Maintenance system killer protein asks a binder to solve two chemical problems at once. Its extended N-terminal stretch offers backbone groups that need hydrogen-bond partners, while the rest of the site presents aromatic and aliphatic side chains, bordered by arginine, that need a close-fitting cover. The binder here is a nanobody, numbered sequentially along its chain, as is the target. All structures and binding effects are computed, not measured.

Target sequence: MKPTTNKGVIHIKDAIVLLEAGYPCDLRLWKLSTGDILHYRGAVCIGGHWRRGTHRVRLPESGLIREFRDVTLFEINNMTIYR

Starting nanobody: QLQLVESGGGLVQPGGSLRLSCEASGFTFDIFREYWYRQAPGKQRELVAFIFSDGTTAYADSVKGRFTISRDNAKNTVYLQMNSLRPEDTAIYYCVTDAIRGGRSYEYWGKGTPVTVSS

Structure prediction before any mutation:
């Protein structure tokens, strides 16, 4: 059986550090309400809630703010997040 | 290389239950995340549930409270217990595993197991 993807990896703790640095990141996440995969391109972290395990990002094209649960974030900058 | 075999699908009446299994075999990867996707005819594939090696789980809202993902590490098997099944749960269910080798992640898919919920 051959794999369908082959990507670099990053531990969740390092992924959060990278996210919180405030530079644009490409994020892929699971949207729990629909089961869809979301792709936030160039998202910039503007805050988080450590007790709730969430972060907020601003999307560059729309300016909209999106909050997500960290557990649903599975990829940052084309690196697979593991915990 | 890693092989995944799903089982436990079938035909069931609304309100019924099924338990899907996904057994991983073959070799030498650190499995760190396993999930179930499903795809109904004519629809996009959707993520149903996942489990990390540290035991963290999450569920799509449509199945939360009805489905439970769990793992038996001794058997390299992930389960999806599906209770209170509805016709909209009808789909092919795919087991998907992420594994690490040599500092890289690899994604493997099973062939799928069909589930039909119909009266």
């Amino acid at each position: 059986m051959k794999p369908t993807t082959n990507k670099g990896v990053i531990h969740i703790k390092d992924a959060i550090v990278l996210l919180e640095a405030g530079y644009p990141c490409d994020l892929r996440l699971w949207k729990l309400s629909t089961g869809d995969i979301l792709h936030y391109r160039g998202a910039v972290c503007i805050g988080g809630h450590w007790r709730r395990g969430t972060h907020r990002v601003r999307l560059p094209e729309s300016g909209l703010i999106r909050e997500f649960r960290d557990v649903t974030l599975f990829e940052i900058n084309n690196m697979t997040i593991y915990r | 290389q890693l092989q995944l075999v799903e089982s436990g699908g079938g035909l069931v009446q609304p309100g019924g239950s099924l338990r899907l299994s996904c057994e991983a075999s073959g070799f030498t990867f650190d499995i760190f995340r396993e999930y179930w996707y499903r795809q109904a005819p004519g629809k996009q594939r959707e993520l149903v549930a996942f489990i990390f090696s540290d035991g963290t789980t999450a569920y799509a809202d449509s199945v939360k409270g009805r489905f439970t993902i769990s793992r038996d590490n001794a058997k390299n098997t992930v389960y999806l217990q599906m209770n209170s099944l509805r016709p909209e749960d009808t789909a092919i269910y795919y087991c998907v595993t992420d594994a690490i080798r040599g500092g890289r992640s690899y994604e493997y898919w099973g062939k799928g197991t069909p589930v039909t919920v119909s009266s």

At the start, the binder's CDR3 runs along the target's N-terminal stretch, with binder S105 and E107 pairing backbone to backbone with target K7 and T4. Binder L47 and F50 cover target W30, while binder F32, R33 and F52 meet the target's C-terminal end, T80 to R83.

Round 1 tries A58W in CDR2, and predicted binding is much weaker. The alanine only grazes target W30, and with tryptophan the complex cannot be modelled with confidence. There is probably too little room here for an indole ring.

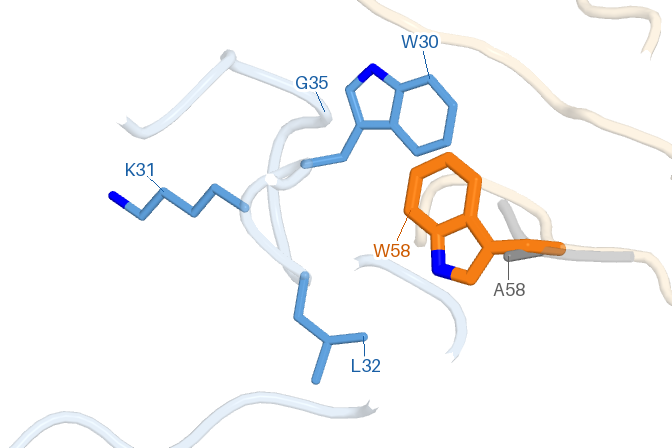
A58W near target W30, K31, L32 and G35, with the old side chain in gray, the new one in orange and target residues in blue. These views use one predicted model apiece and draw its polar contacts as dashes; the text counts only contacts that most of the models share.

In round 2, I100L in CDR3 ranks better and becomes the best design so far. Isoleucine rests against target V9 and Y82, whereas leucine keeps only V9. Elsewhere, binder T56 reaches target V71, and binder E107 adds a backbone hydrogen bond with target T5. Moving the side-chain branch away from the backbone may let the loop settle more comfortably along the target strand.

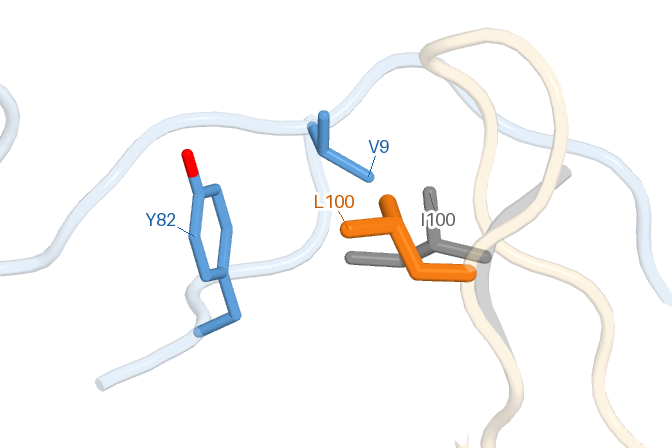
I100L beside target V9 and Y82.

Round 3 makes R101V in CDR3, and the predicted effect is negative. Neither side chain holds a steady contact with the target, so the cost appears indirect. Further along the loop, binder S105 and E107 lose hydrogen bonds to target T80 and T5, and binder Y108 leaves target K2.

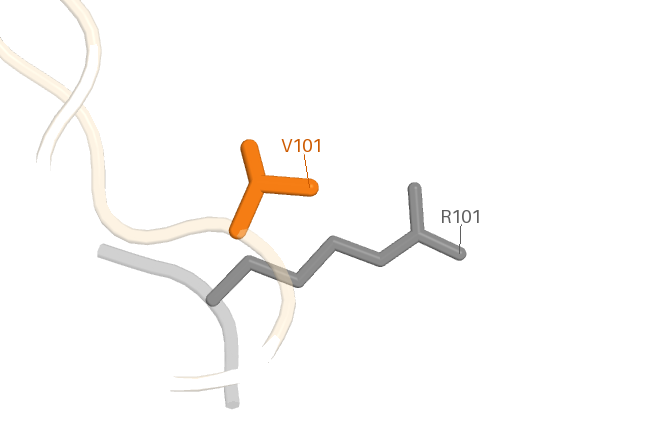
R101V, with no target residue close enough to draw.

F50Y, in CDR2, comes out behind in the prediction in round 4. Tyrosine keeps the ring against target W30 and adds a hydrogen bond to the backbone of target V71. However, binder R33 and Y37 lose their contacts with target W30, and binder E46 parts from target G35. Accommodating the hydroxyl seems to disturb more than the new bond repays.

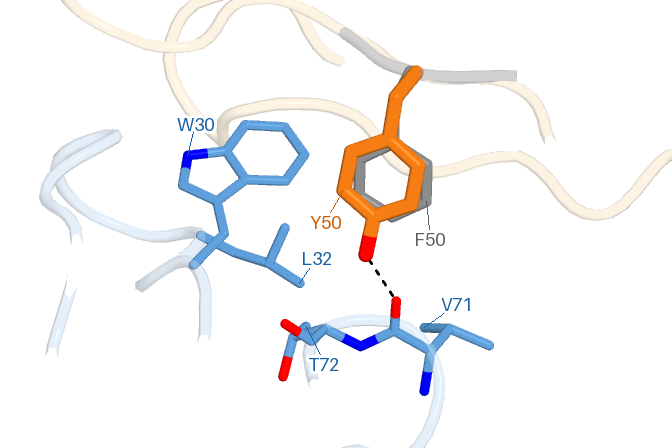
F50Y among target W30, L32, V71 and T72.

Round 5 tests D54W in CDR2, which ranks far worse. The aspartate lies against target R83 and forms a salt bridge with it, while the tryptophan variant has no reliable binding geometry. Losing the complementary charge is a likely cause, though the added bulk could also matter.

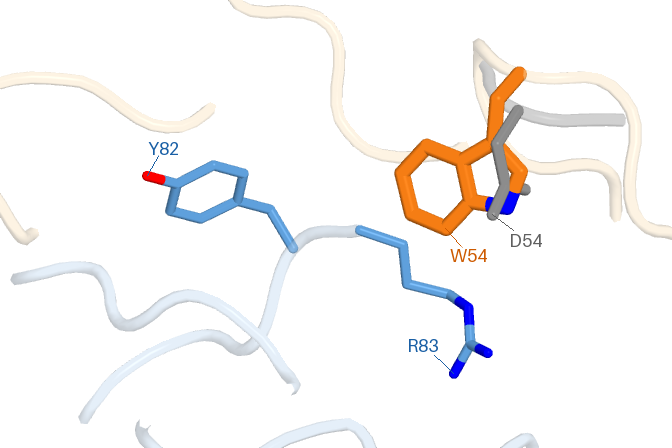
D54W laid onto the earlier design's pose, near target Y82 and R83.

With T56Y+R104Y+S105Y in round 6, predicted binding is much weaker. Beforehand, binder T56 touches target V71, binder R104 hydrogen-bonds to target N6, and binder S105 bonds to target K7 and T80. With the three tyrosines, the binder's placement becomes uncertain. Large rings may fit these closely matched sites poorly, but this round cannot single one out.

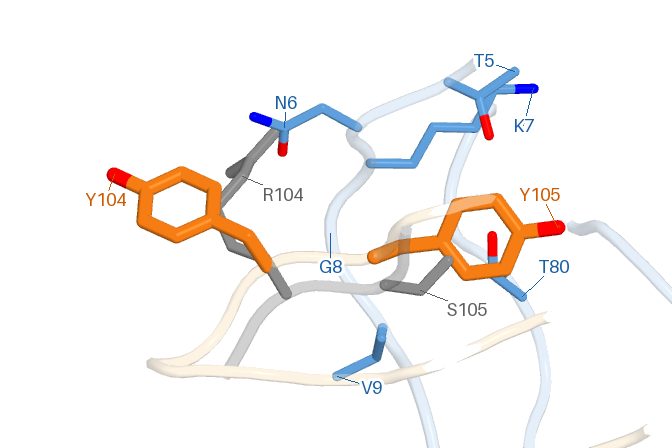
R104Y and S105Y laid onto the earlier design's pose, along target T5 to V9 and T80.

Round 7 combines R33N+S105Y+E107Y, and the predicted effect is strongly negative. Binder R33, in CDR1, normally spans target W30 and the backbone of target I81, while binder S105 and E107 pair with the N-terminal strand. No dependable complex emerges for the variant. S105Y is shared with the previous round, which makes it a suspect without isolating it.

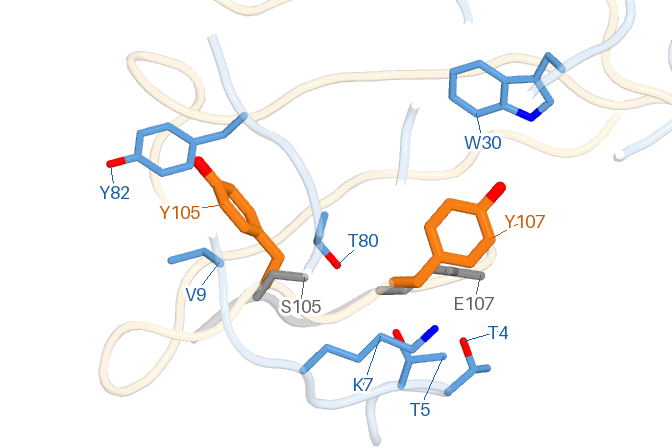
S105Y and E107Y laid onto the earlier design's pose, with target residues including T4, T5, K7 and T80.

Y35R, in CDR1, leaves the prediction essentially unchanged in round 8 and is not kept. The tyrosine leans on target W30, whereas arginine finds no steady partner, and binder E107 loses its backbone bond with target T5. This part of the cover over the tryptophan therefore looks dispensable.

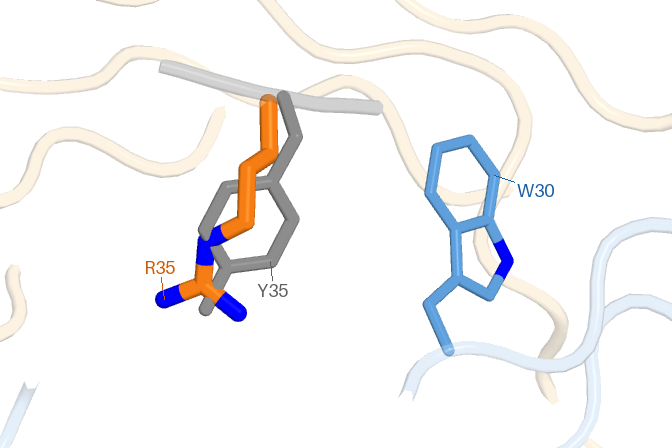
Y35R next to target W30.

In round 9, S105L alone falls far behind in the prediction. Serine pairs with the backbone of target K7 and hydrogen-bonds to target T80, and the leucine variant cannot be placed with confidence. A small polar side chain seems necessary here, a reading that also fits both combinations containing S105Y.

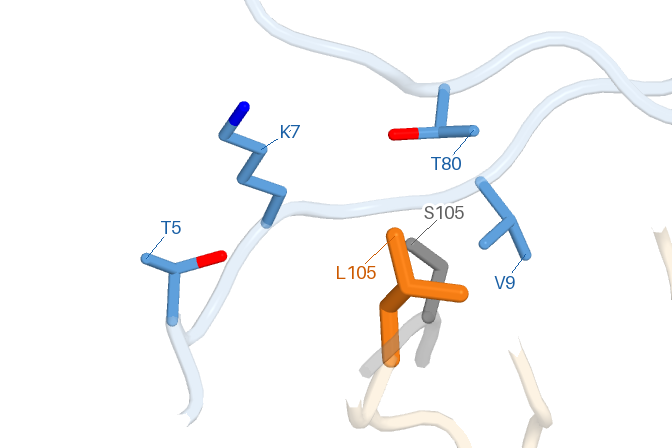
S105L among target T5, K7, V9 and T80.

Round 10 brings Y59L in CDR2, and predicted binding is stronger, so it joins I100L in the best design so far. Both side chains merely brush target L32. The one new contact lies elsewhere, between binder L4 and target M1, and the contacts do not clearly explain the gain.

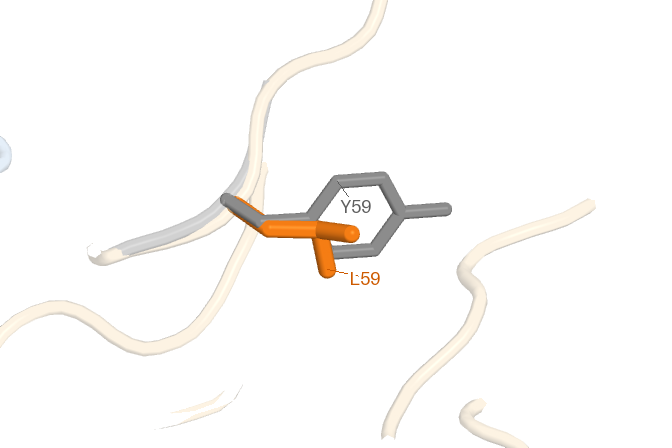
Y59L, with no target residue near enough to show.

F50M ranks far worse in round 11. Phenylalanine sits against target W30 and V71, while methionine keeps W30 and exchanges V71 for target F74. Binder R33 and L47 also pick up target F74, and binder R33 and Y35 come away from target W30. Together with F50Y, this suggests that a plain, rigid ring organizes the patch in a way that hydrophobicity alone does not.

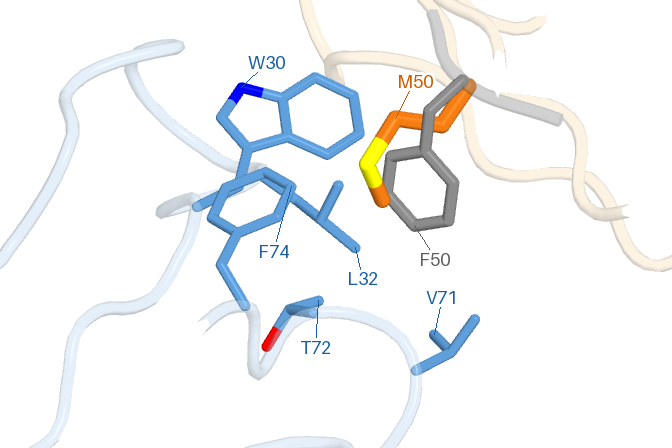
F50M among target W30, L32, V71, T72 and F74.

Round 12 makes the reversion L100I, and the predicted effect is negative. Isoleucine again touches target Y82 as well as V9, yet the extra contact brings no benefit. Leucine stays, having ranked above isoleucine in two backgrounds, probably because of its shape.

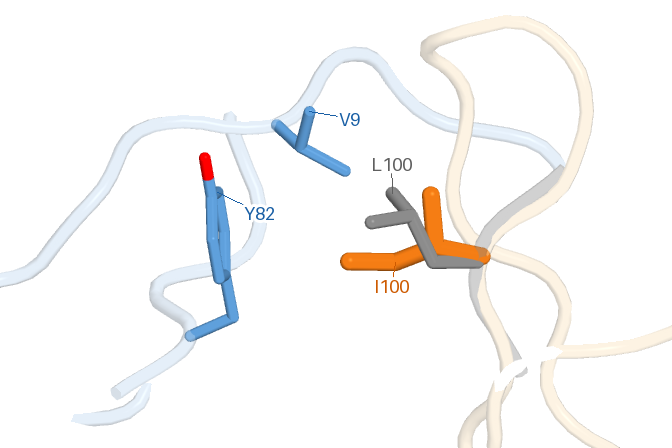
L100I beside target V9 and Y82.

For R33Y+F50G+F52Y in round 13, predicted binding is much weaker. The original residues together engage target W30, V71, I81 and R83, and the variant yields no trustworthy arrangement. Removing the ring at binder position 50 is a plausible cause, given the other mutations there, but the two tyrosines may contribute.

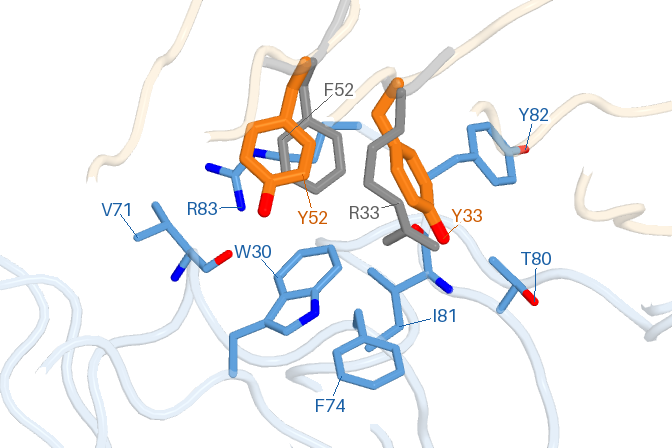
R33Y and F52Y laid onto the earlier design's pose, with target residues including W30, V71, I81 and R83.

Round 14 tries T56S in CDR2, which comes out far behind in the prediction. Threonine nestles against target V71, whereas serine only skims target V71 and R83. Binder R33 also loses its hydrogen bond to the backbone of target I81. Since serine retains the hydroxyl, the threonine methyl group appears to supply important packing.

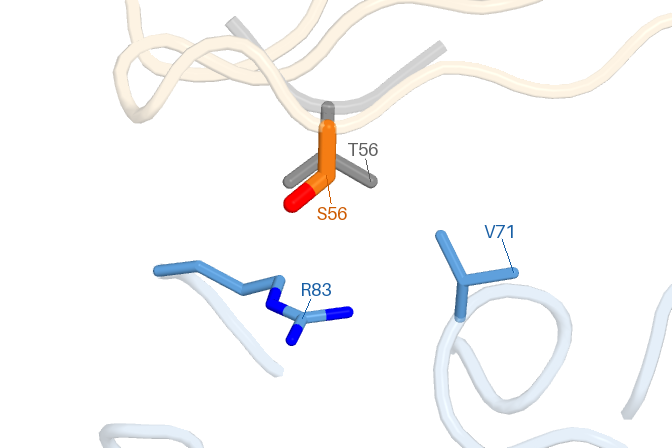
T56S near target V71 and R83.

In round 15, S53R+L59Y+R101V ranks worse. Binder positions 53, in CDR2, and 101 have no steady target contact before or after, and position 59 still just grazes target L32. Binder E107 loses hydrogen bonds with target T5, including their backbone pairing, and gains a different one. The result agrees with rounds 3 and 10, while the effect of S53R remains unknown.

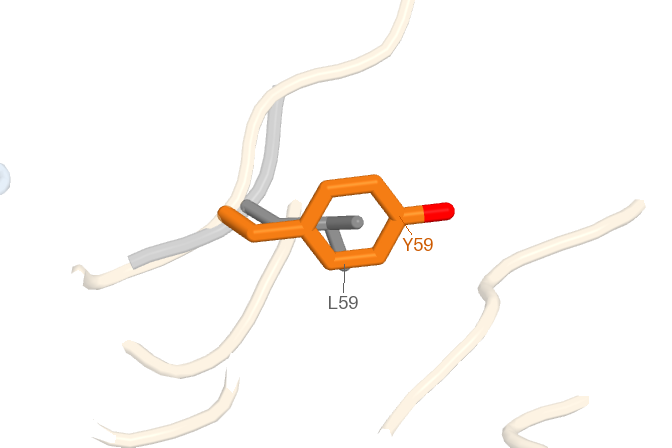
L59Y, with no target residue within drawing range.

Round 16 combines F52Y+S53K+R101V, and the predicted effect is positive, so all three are carried forward. Tyrosine at binder position 52 lies against target R83 as phenylalanine does, and the other two positions still have no steady target partner. The contacts leave the gain unexplained. R101V ranks worse alone in round 3, so either its effect depends on context or its companions outweigh it.

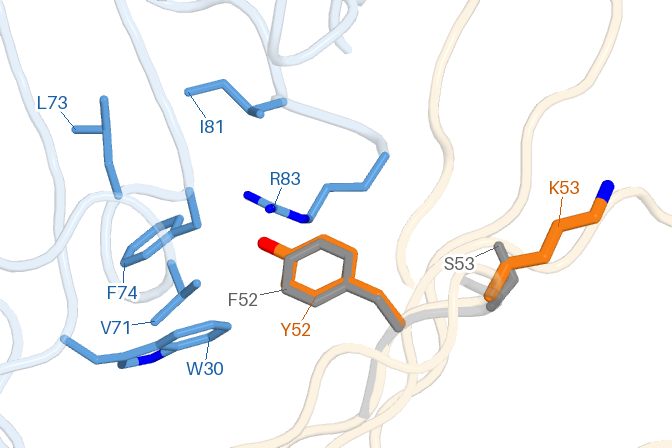
F52Y and S53K, with target residues including W30, V71, I81 and R83.

The best design overall carries F52Y+S53K+Y59L+I100L+R101V. It ranks far better than the starting nanobody, and its interface is predicted with confidence.

Final nanobody: QLQLVESGGGLVQPGGSLRLSCEASGFTFDIFREYWYRQAPGKQRELVAFIYKDGTTALADSVKGRFTISRDNAKNTVYLQMNSLRPEDTAIYYCVTDALVGGRSYEYWGKGTPVTVSS

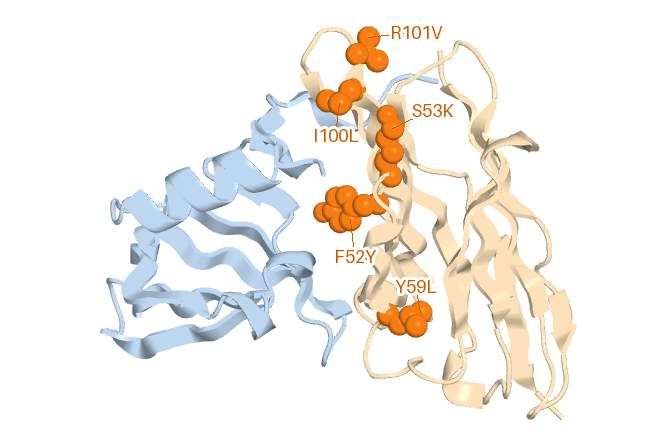
The whole final complex, with the target in pale blue, the binder in pale orange and the side chains that differ from the start as orange spheres.

For this target, the predictions favor a CDR3 that follows the N-terminal stretch through binder positions 104 to 108, with backbone pairing at 105 and 107. Position 105 does best as a small, polar serine facing target T80, and position 100 prefers leucine to isoleucine beside target V9. Over target W30 and V71, they favor phenylalanine at binder position 50, threonine at 56 and a small residue at 58, supported by binder R33 and L47. Target R83 is best met by aspartate at binder position 54, alongside an aromatic ring at 52.

The predictions argue against bulky replacements at binder positions 54, 58 and 105, against altering the ring at 50, and against trimming the methyl group at 56. An added hydrogen bond or packing contact is no guarantee of stronger predicted binding. The gains come with conservative mutations at contact positions and changes at the margins, all of which preserve the strand pairing, the cover over target W30 and the salt bridge to target R83.